# Nanobody design against the ribonuclease E inhibitor RraB

The starting design was a 118-residue nanobody, modelled against a strand-rich face of RraB from Alphaproteobacteria. All structures and outcomes here were computed from predicted complexes, and none was measured.

Target sequence: MSLYDENEEVLRRMAAAGDDLGRPRPMDFSHLFPTREGAIAFARRVDAEGFTPVVRPYDKPGLPFDVTVTTAPMLPTCANVTATEQRLATLAAEQGGRPDGWGCFEA

Starting binder: QVQLQESGGGLVQAGGSLRLSCAASAALSSFKVMGWYRQAPGKERAAAAAASVAGTTYAADSVKGRFTISRDNAKNTVYLQMNSLKPEDTAVYYCAATRDWFGPFDYWGQGTQVTVSS

Numbering runs sequentially along each chain, without an antibody scheme. In CDR1, binder Ser29 lay against target Arg56, while Lys32 formed a salt bridge with target Asp100. CDR2 gathered around target Phe105, with Ser52 and Thr56 hydrogen bonding to target Asp28. In CDR3, Trp101 and Phe102 covered the target strand containing Trp102 and Gly103.

Every substitution below was made in the binder, and each round was compared with the parent sequence, the best design up to that point.

## Round 1: Phe102 to Asn

The predicted effect of Phe102 to Asn, in CDR3, was favorable. The phenylalanine had rested against target Val10, Trp102 and Gly103; the asparagine instead hydrogen bonded to the backbone of target Trp102. An available backbone group may have rewarded a small polar partner more than a covering ring. Asn102 was carried forward.

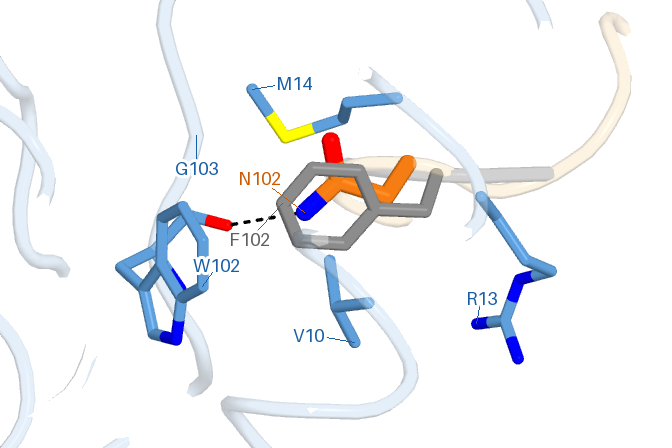
Phe102 to Asn near target Val10, Trp102 and Gly103, with the old side chain gray, the new one orange and target residues blue. Each close-up shows one of several predicted models, with close polar atoms joined by dashes; the text goes by what most predictions agree on, which may be fewer bonds.

## Round 2: Ser29 to Phe, Thr56 to Asn, Asp100 to Glu, Phe105 to Pro

This variant gained predicted affinity. In CDR2, Asn56 exchanged the threonine's hydrogen bond to target Asp28 for one to the backbone of target Pro26, while staying against target Thr70 and Phe105. Phe29 gave up the serine's contacts with target Arg56 and Pro57, and the backbone hydrogen bond to Arg56 passed from binder Val53 to binder Ser30.

Binder positions 100 and 105, in CDR3, had no consistent target contact before or after. No single substitution could be credited, and all four entered the parent sequence.

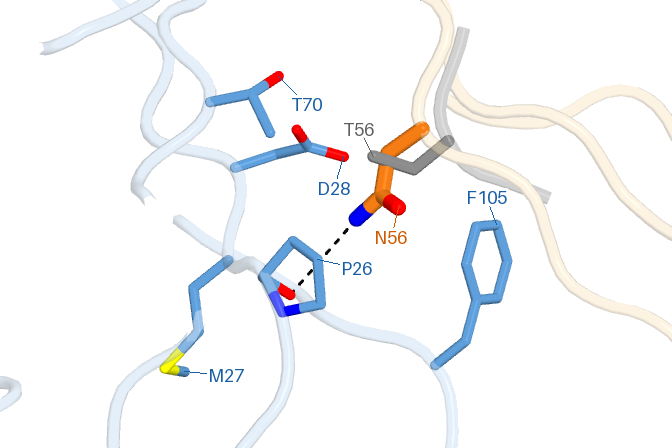
Thr56 to Asn beside target Pro26, Asp28, Thr70 and Phe105.

## Round 3: Ser30 to Asn

The modelled effect of Ser30 to Asn, in CDR1, was about neutral. The serine's backbone had hydrogen bonded to target Arg56, whereas the asparagine simply lay against that residue. The exchange appeared roughly even, and the parent sequence was retained.

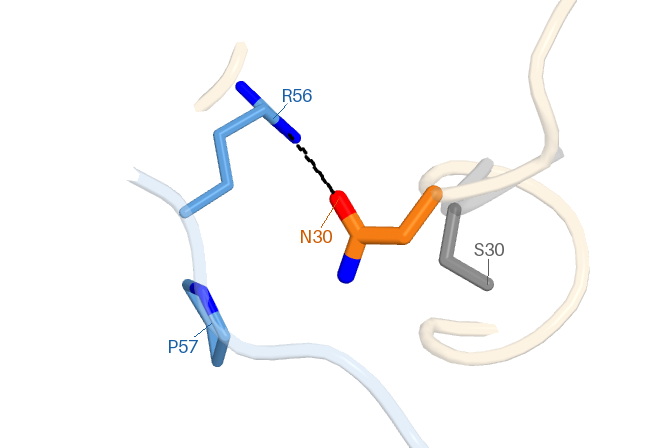
Ser30 to Asn beside target Arg56 and Pro57.

## Round 4: Lys32 to Ser, Tyr58 to Phe

These substitutions were predicted to be strongly unfavorable, and the complex could not be placed reliably. Lys32 had paired with target Asp100, despite lying near the positive target Arg56. Binder Tyr58, in CDR2, had contacted target Phe105 and hydrogen bonded to target Glu106. Serine lacks the charge and phenylalanine the hydroxyl, so either loss could have contributed. Neither substitution was kept.

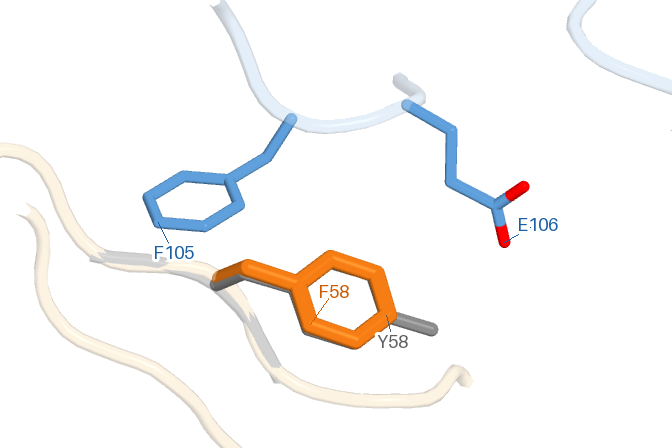
Tyr58 to Phe, laid onto the earlier design's pose, near target Phe105 and Glu106.

## Round 5: Ser30 to Asn, Tyr58 to Gly

The variant pairing Asn30 with Gly58 gained computed affinity. This time Asn30 nestled against target Arg56 and Pro57, hydrogen bonding to the arginine and to the proline's backbone. Gly58 lost the contact with target Glu106 and only grazed target Phe105. Elsewhere, binder Lys32 met target Ser30, Asn56 met target Asp28, and framework Lys64 bonded to the backbone of target Ala107, while Trp101 left target Thr68.

Asn30 alone had been neutral, so the gain seemed to require Gly58, by itself or in combination. Removing the ring may have let the binder settle differently. Both substitutions joined the parent sequence.

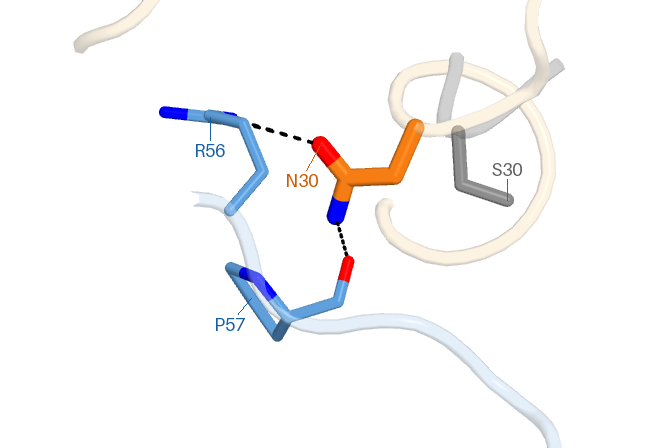
Ser30 to Asn with target Arg56 and Pro57.

## Round 6: Lys32 to Tyr

The predicted effect of Lys32 to Tyr was severely detrimental, leaving no dependable binding pose. In the parent sequence, the lysine lay against target Ser30, hydrogen bonded to target Tyr58 and formed salt bridges with target Asp66 and Asp100. A bulky, neutral ring cannot balance those carboxylates. This isolated substitution suggested that the lysine was an anchor, and Lys32 stayed.

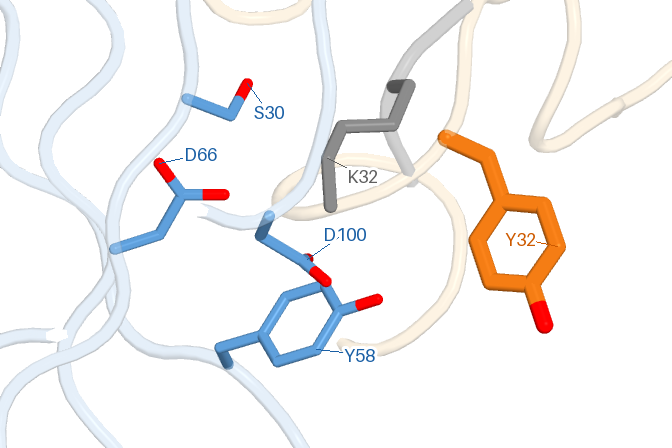
Lys32 to Tyr, laid onto the earlier design's pose, among target Ser30, Tyr58, Asp66 and Asp100.

## Round 7: Lys32 to Asn, Val33 to Leu, Val53 to Leu, Glu100 to Trp

This set was highly unfavorable for predicted binding and produced no credible pose. Val33 had contacted target Phe105, and Val53 target Arg56 and Thr68; leucine added bulk at both sites. Replacing Glu100 removed a negative charge near target Asp100, but Asn32 also removed the positive charge there. Losing the lysine was a plausible cause, though the effects could not be separated. The set was dropped.

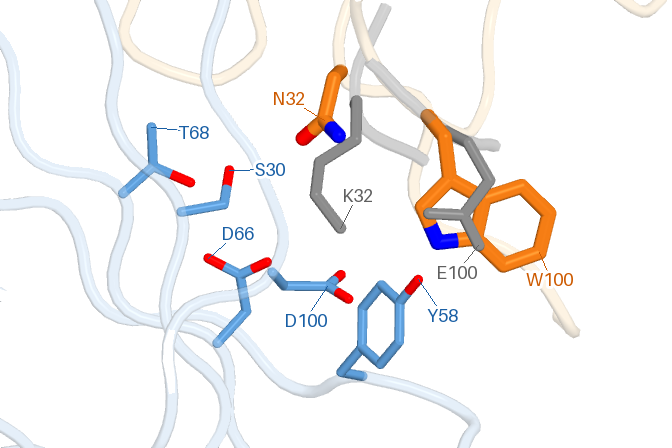
Glu100 to Trp and Lys32 to Asn near target Tyr58, Asp66 and Asp100.

## Round 8: Ser52 to Asp

The Ser52 to Asp variant lost much of its predicted affinity. The CDR2 serine had hydrogen bonded to target Asp28 and touched target Phe105, whereas the aspartate found no lasting partner. The binder shifted, separating Asn30 from target Arg56 and Lys32 from target Ser30 and Tyr58. Replacing a hydroxyl donor with a carboxylate probably both broke the bond to Asp28 and repelled it. Ser52 was retained.

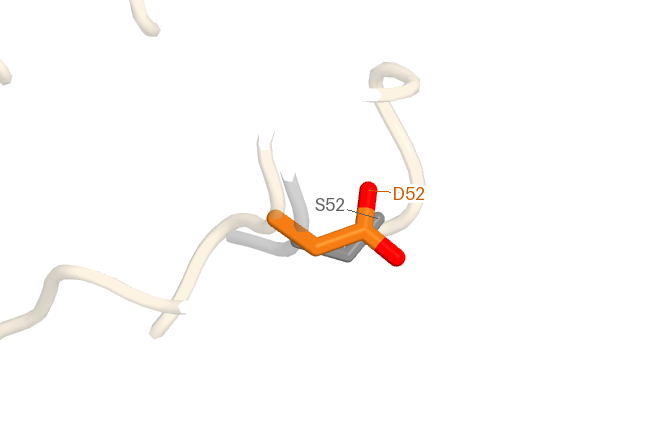
Ser52 to Asp, with the old binder laid onto the new pose and no target residue close enough to draw.

## Round 9: Glu100 to Pro, Trp101 to Phe

The computed effect of these CDR3 substitutions was strongly detrimental. Phe101 still covered target Asp28, Gly101, Trp102 and Gly103, but lacked the tryptophan's hydrogen bond to target Ser30. Pro100 made no persistent contact, and binder Lys32 and Lys64 lost their bonds to target Tyr58 and Ala107. The missing indole donor, a loop constrained by proline, or both could have been responsible. The parent sequence stood.

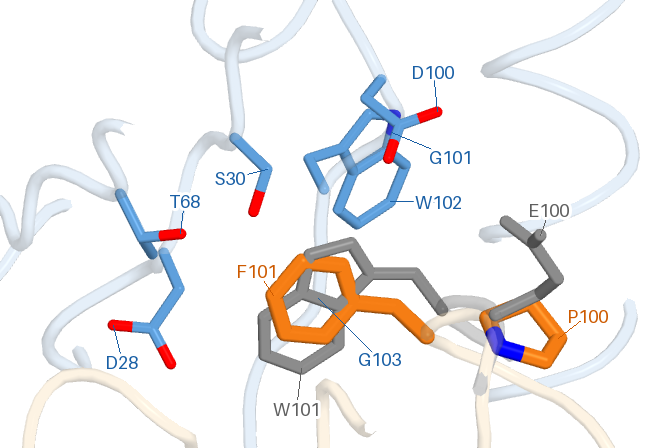
Trp101 to Phe and Glu100 to Pro near target Asp28, Ser30 and Asp100 through Gly103.

## Round 10: Lys32 to Tyr, Ala51 to Pro, Val53 to Ser, Gly58 to Arg

This combination was predicted to be very unfavorable, and no trustworthy pose emerged. Ala51 and Gly58 had only brushed target Phe105, while Val53 had supplied nonpolar contact with target Arg56 and Thr68. Because Tyr32 alone had already cost the pose, the round said little about the three CDR2 substitutions. None was adopted.

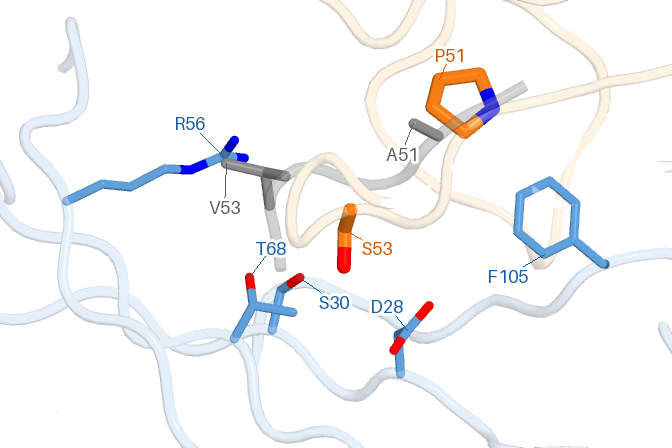
Val53 to Ser and Ala51 to Pro near target Asp28, Arg56, Thr68 and Phe105.

## Round 11: Phe29 to Ser, Asn30 to Arg, Val33 to Trp, Gly58 to Val

The variant's modelled affinity fell sharply. Ser29 recovered its contacts with target Arg56 and Pro57, while Arg30 left them for a salt bridge with target Asp59. Val58 leaned on target Phe105, but Trp33 hardly reached it, unlike the smaller valine it replaced.

Binder Trp101 regained target Thr68, whereas Lys32, Ala54 and Asn56 lost contacts with target Ser30, Val54 and Pro26, respectively. The new salt bridge apparently could not offset these scattered losses, and the variant was set aside.

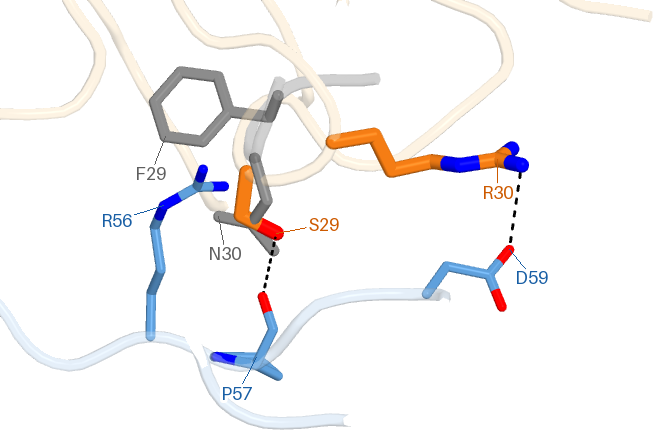
Asn30 to Arg and Phe29 to Ser beside target Arg56, Pro57 and Asp59.

## Round 12: Ala50 to Pro, Ala51 to Val, Asn56 to Gly, Arg99 to Ile

The predicted effect of this group was severely detrimental, with the binder's placement left uncertain. Ala50 had rested on target Phe105, with Ala51 at its margin. Asn56 and the CDR3 residue Arg99 had hydrogen bonded to the backbones of target Pro26 and Asp59, and Arg99 had also lain against target Tyr58. Glycine and isoleucine lack polar side chains, and proline may have distorted CDR2, but no cause was isolated. All four were discarded.

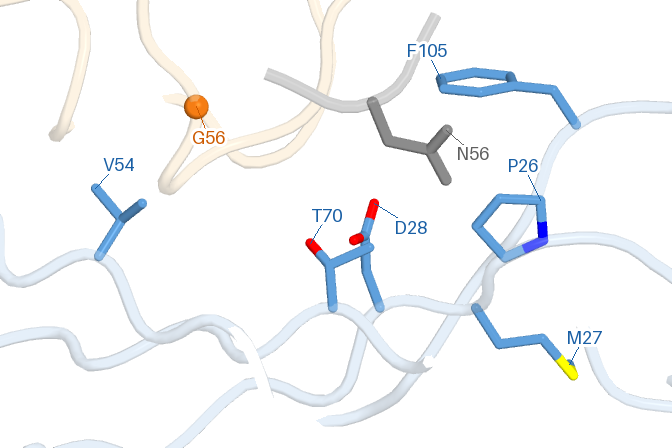
Asn56 to Gly, laid onto the earlier design's pose, near target Pro26, Asp28 and Phe105.

## Round 13: Trp101 to Asn, Asn102 to Ser

This pair was markedly unfavorable for computed binding. Asn101 hydrogen bonded to target Ser30 and the backbone of target Gly101 and touched target Trp102, but no longer covered target Asp28 or Gly103. Ser102 lost the bond to the target Trp102 backbone. CDR1 gained contacts, although Lys32's bond to target Tyr58 disappeared. The smaller side chains seemed to sacrifice coverage and reach, and neither was kept.

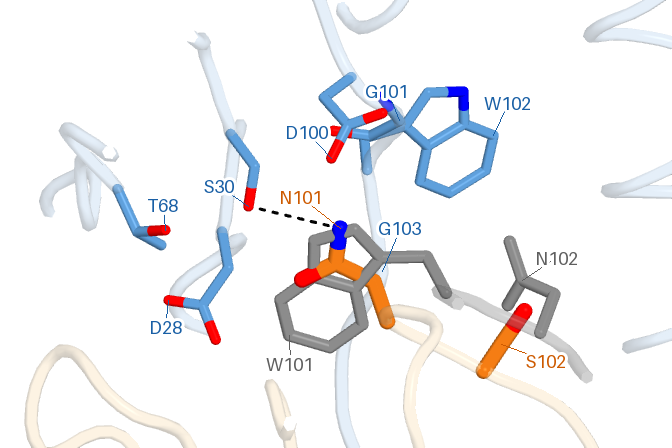
Trp101 to Asn and Asn102 to Ser near target Asp28, Ser30 and Gly101 through Gly103.

## Round 14: Ala50 to Pro, Trp101 to Ile

This variant showed a large loss of predicted affinity. Pro50 maintained the contact with target Phe105. Ile101 lay against target Asp28, Trp102 and Gly103, but lost target Gly101 and the hydrogen bond to target Ser30. Binder Lys32 gained a bond to the target Asp100 backbone and lost its bond to target Tyr58, while Asn30 and Val53 lost packing. Isoleucine may have been a poor substitute for a flat hydrogen bond donor, though Pro50 could share the blame. The parent sequence was unchanged.

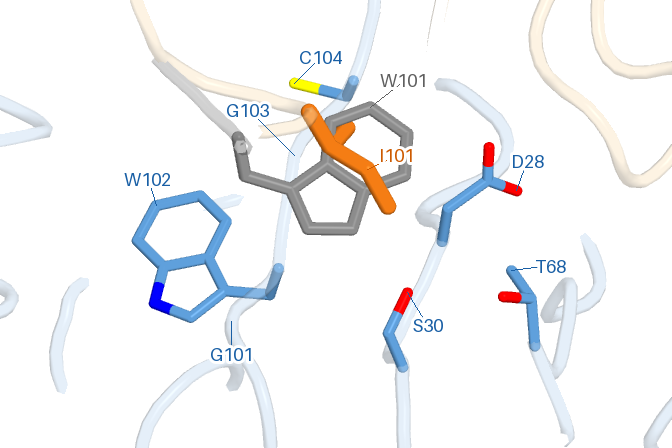
Trp101 to Ile near target Asp28, Ser30 and Gly101 through Cys104.

## Round 15: Ser52 to Pro

The modelled effect of Ser52 to Pro was strongly detrimental. The proline only skimmed target Asp28, and the binder moved. Binder Asn56 gained contacts with target Pro26 and Asp28, and Asp61 paired with target Arg23, but Asn30, Val33 and Val53 lost packing against target Arg56, Phe105 and Thr68, respectively. An uncharged replacement had now displaced the binder too, suggesting that the serine's hydrogen bond helped set the pose. Ser52 remained.

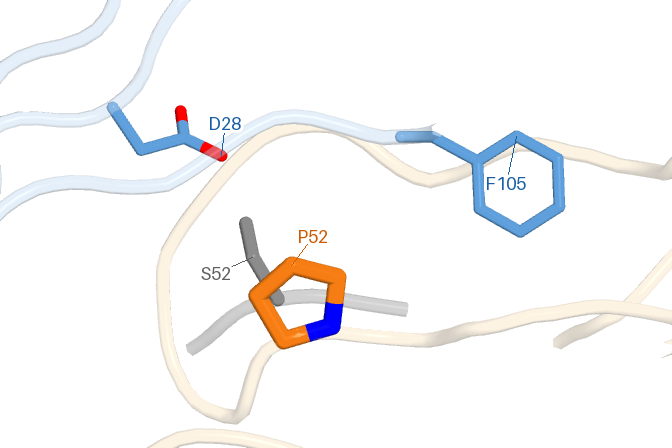
Ser52 to Pro beside target Asp28 and Phe105.

## Round 16: Ala50 to Tyr, Gly58 to Leu

These CDR2 substitutions were predicted to be unfavorable. Both larger side chains contacted target Phe105, but binder Val53, Ala54 and Asn56 lost contacts with target Arg56, Val54 and Pro26, respectively. Extra bulk around Phe105 may have pushed the rest of the loop out of place. The pair was not carried forward.

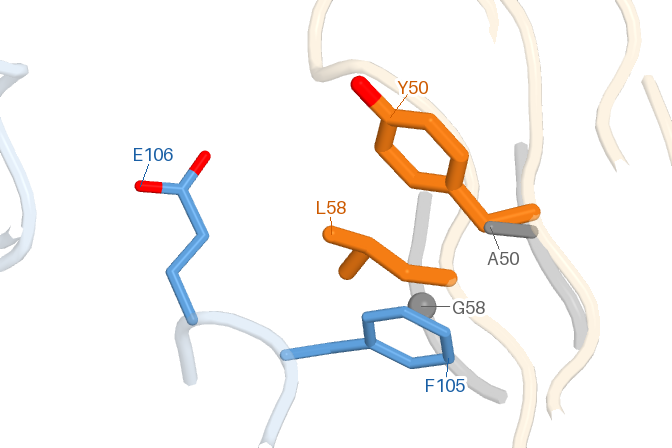
Ala50 to Tyr and Gly58 to Leu near target Phe105 and Glu106.

## The final design and what RraB wants from a binder

The best design came from round 5. Its predicted binding was far better than that of the start, and its interface was modelled with confidence. It carried the substitutions to Phe29, Asn30, Asn56, Gly58, Glu100, Asn102 and Pro105.

Final binder: QVQLQESGGGLVQAGGSLRLSCAASAALFNFKVMGWYRQAPGKERAAAAAASVAGNTGAADSVKGRFTISRDNAKNTVYLQMNSLKPEDTAVYYCAATREWNGPPDYWGQGTQVTVSS

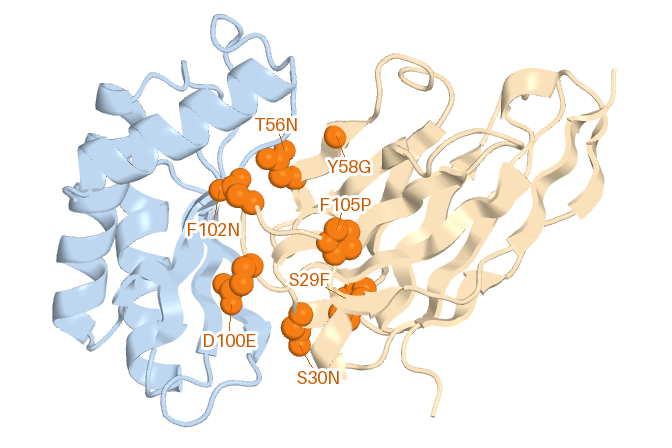
The whole final complex, with the target pale blue, the binder pale orange and side chains that differ from the start as orange spheres.

The predictions most clearly favored lysine at binder position 32, facing target Asp66 and Asp100, and serine at 52, bonding to target Asp28. Tryptophan at 101 combined broad strand coverage with a hydrogen bond to target Ser30. Every variant lacking it fared far worse, although each included another substitution.

Asparagine at binder position 102 was favored over phenylalanine and bonded to the target backbone. Asn30 and Asn56 made similar bonds near target Arg56 and Pro26, but accompanied gains only in combination. Around target Phe105, the best model used small residues: Val33, Ala50 and Gly58.

The predictions argued against removing the charge at binder position 32, placing aspartate or proline at 52, or shrinking 101, and more tentatively against adding bulk around target Phe105.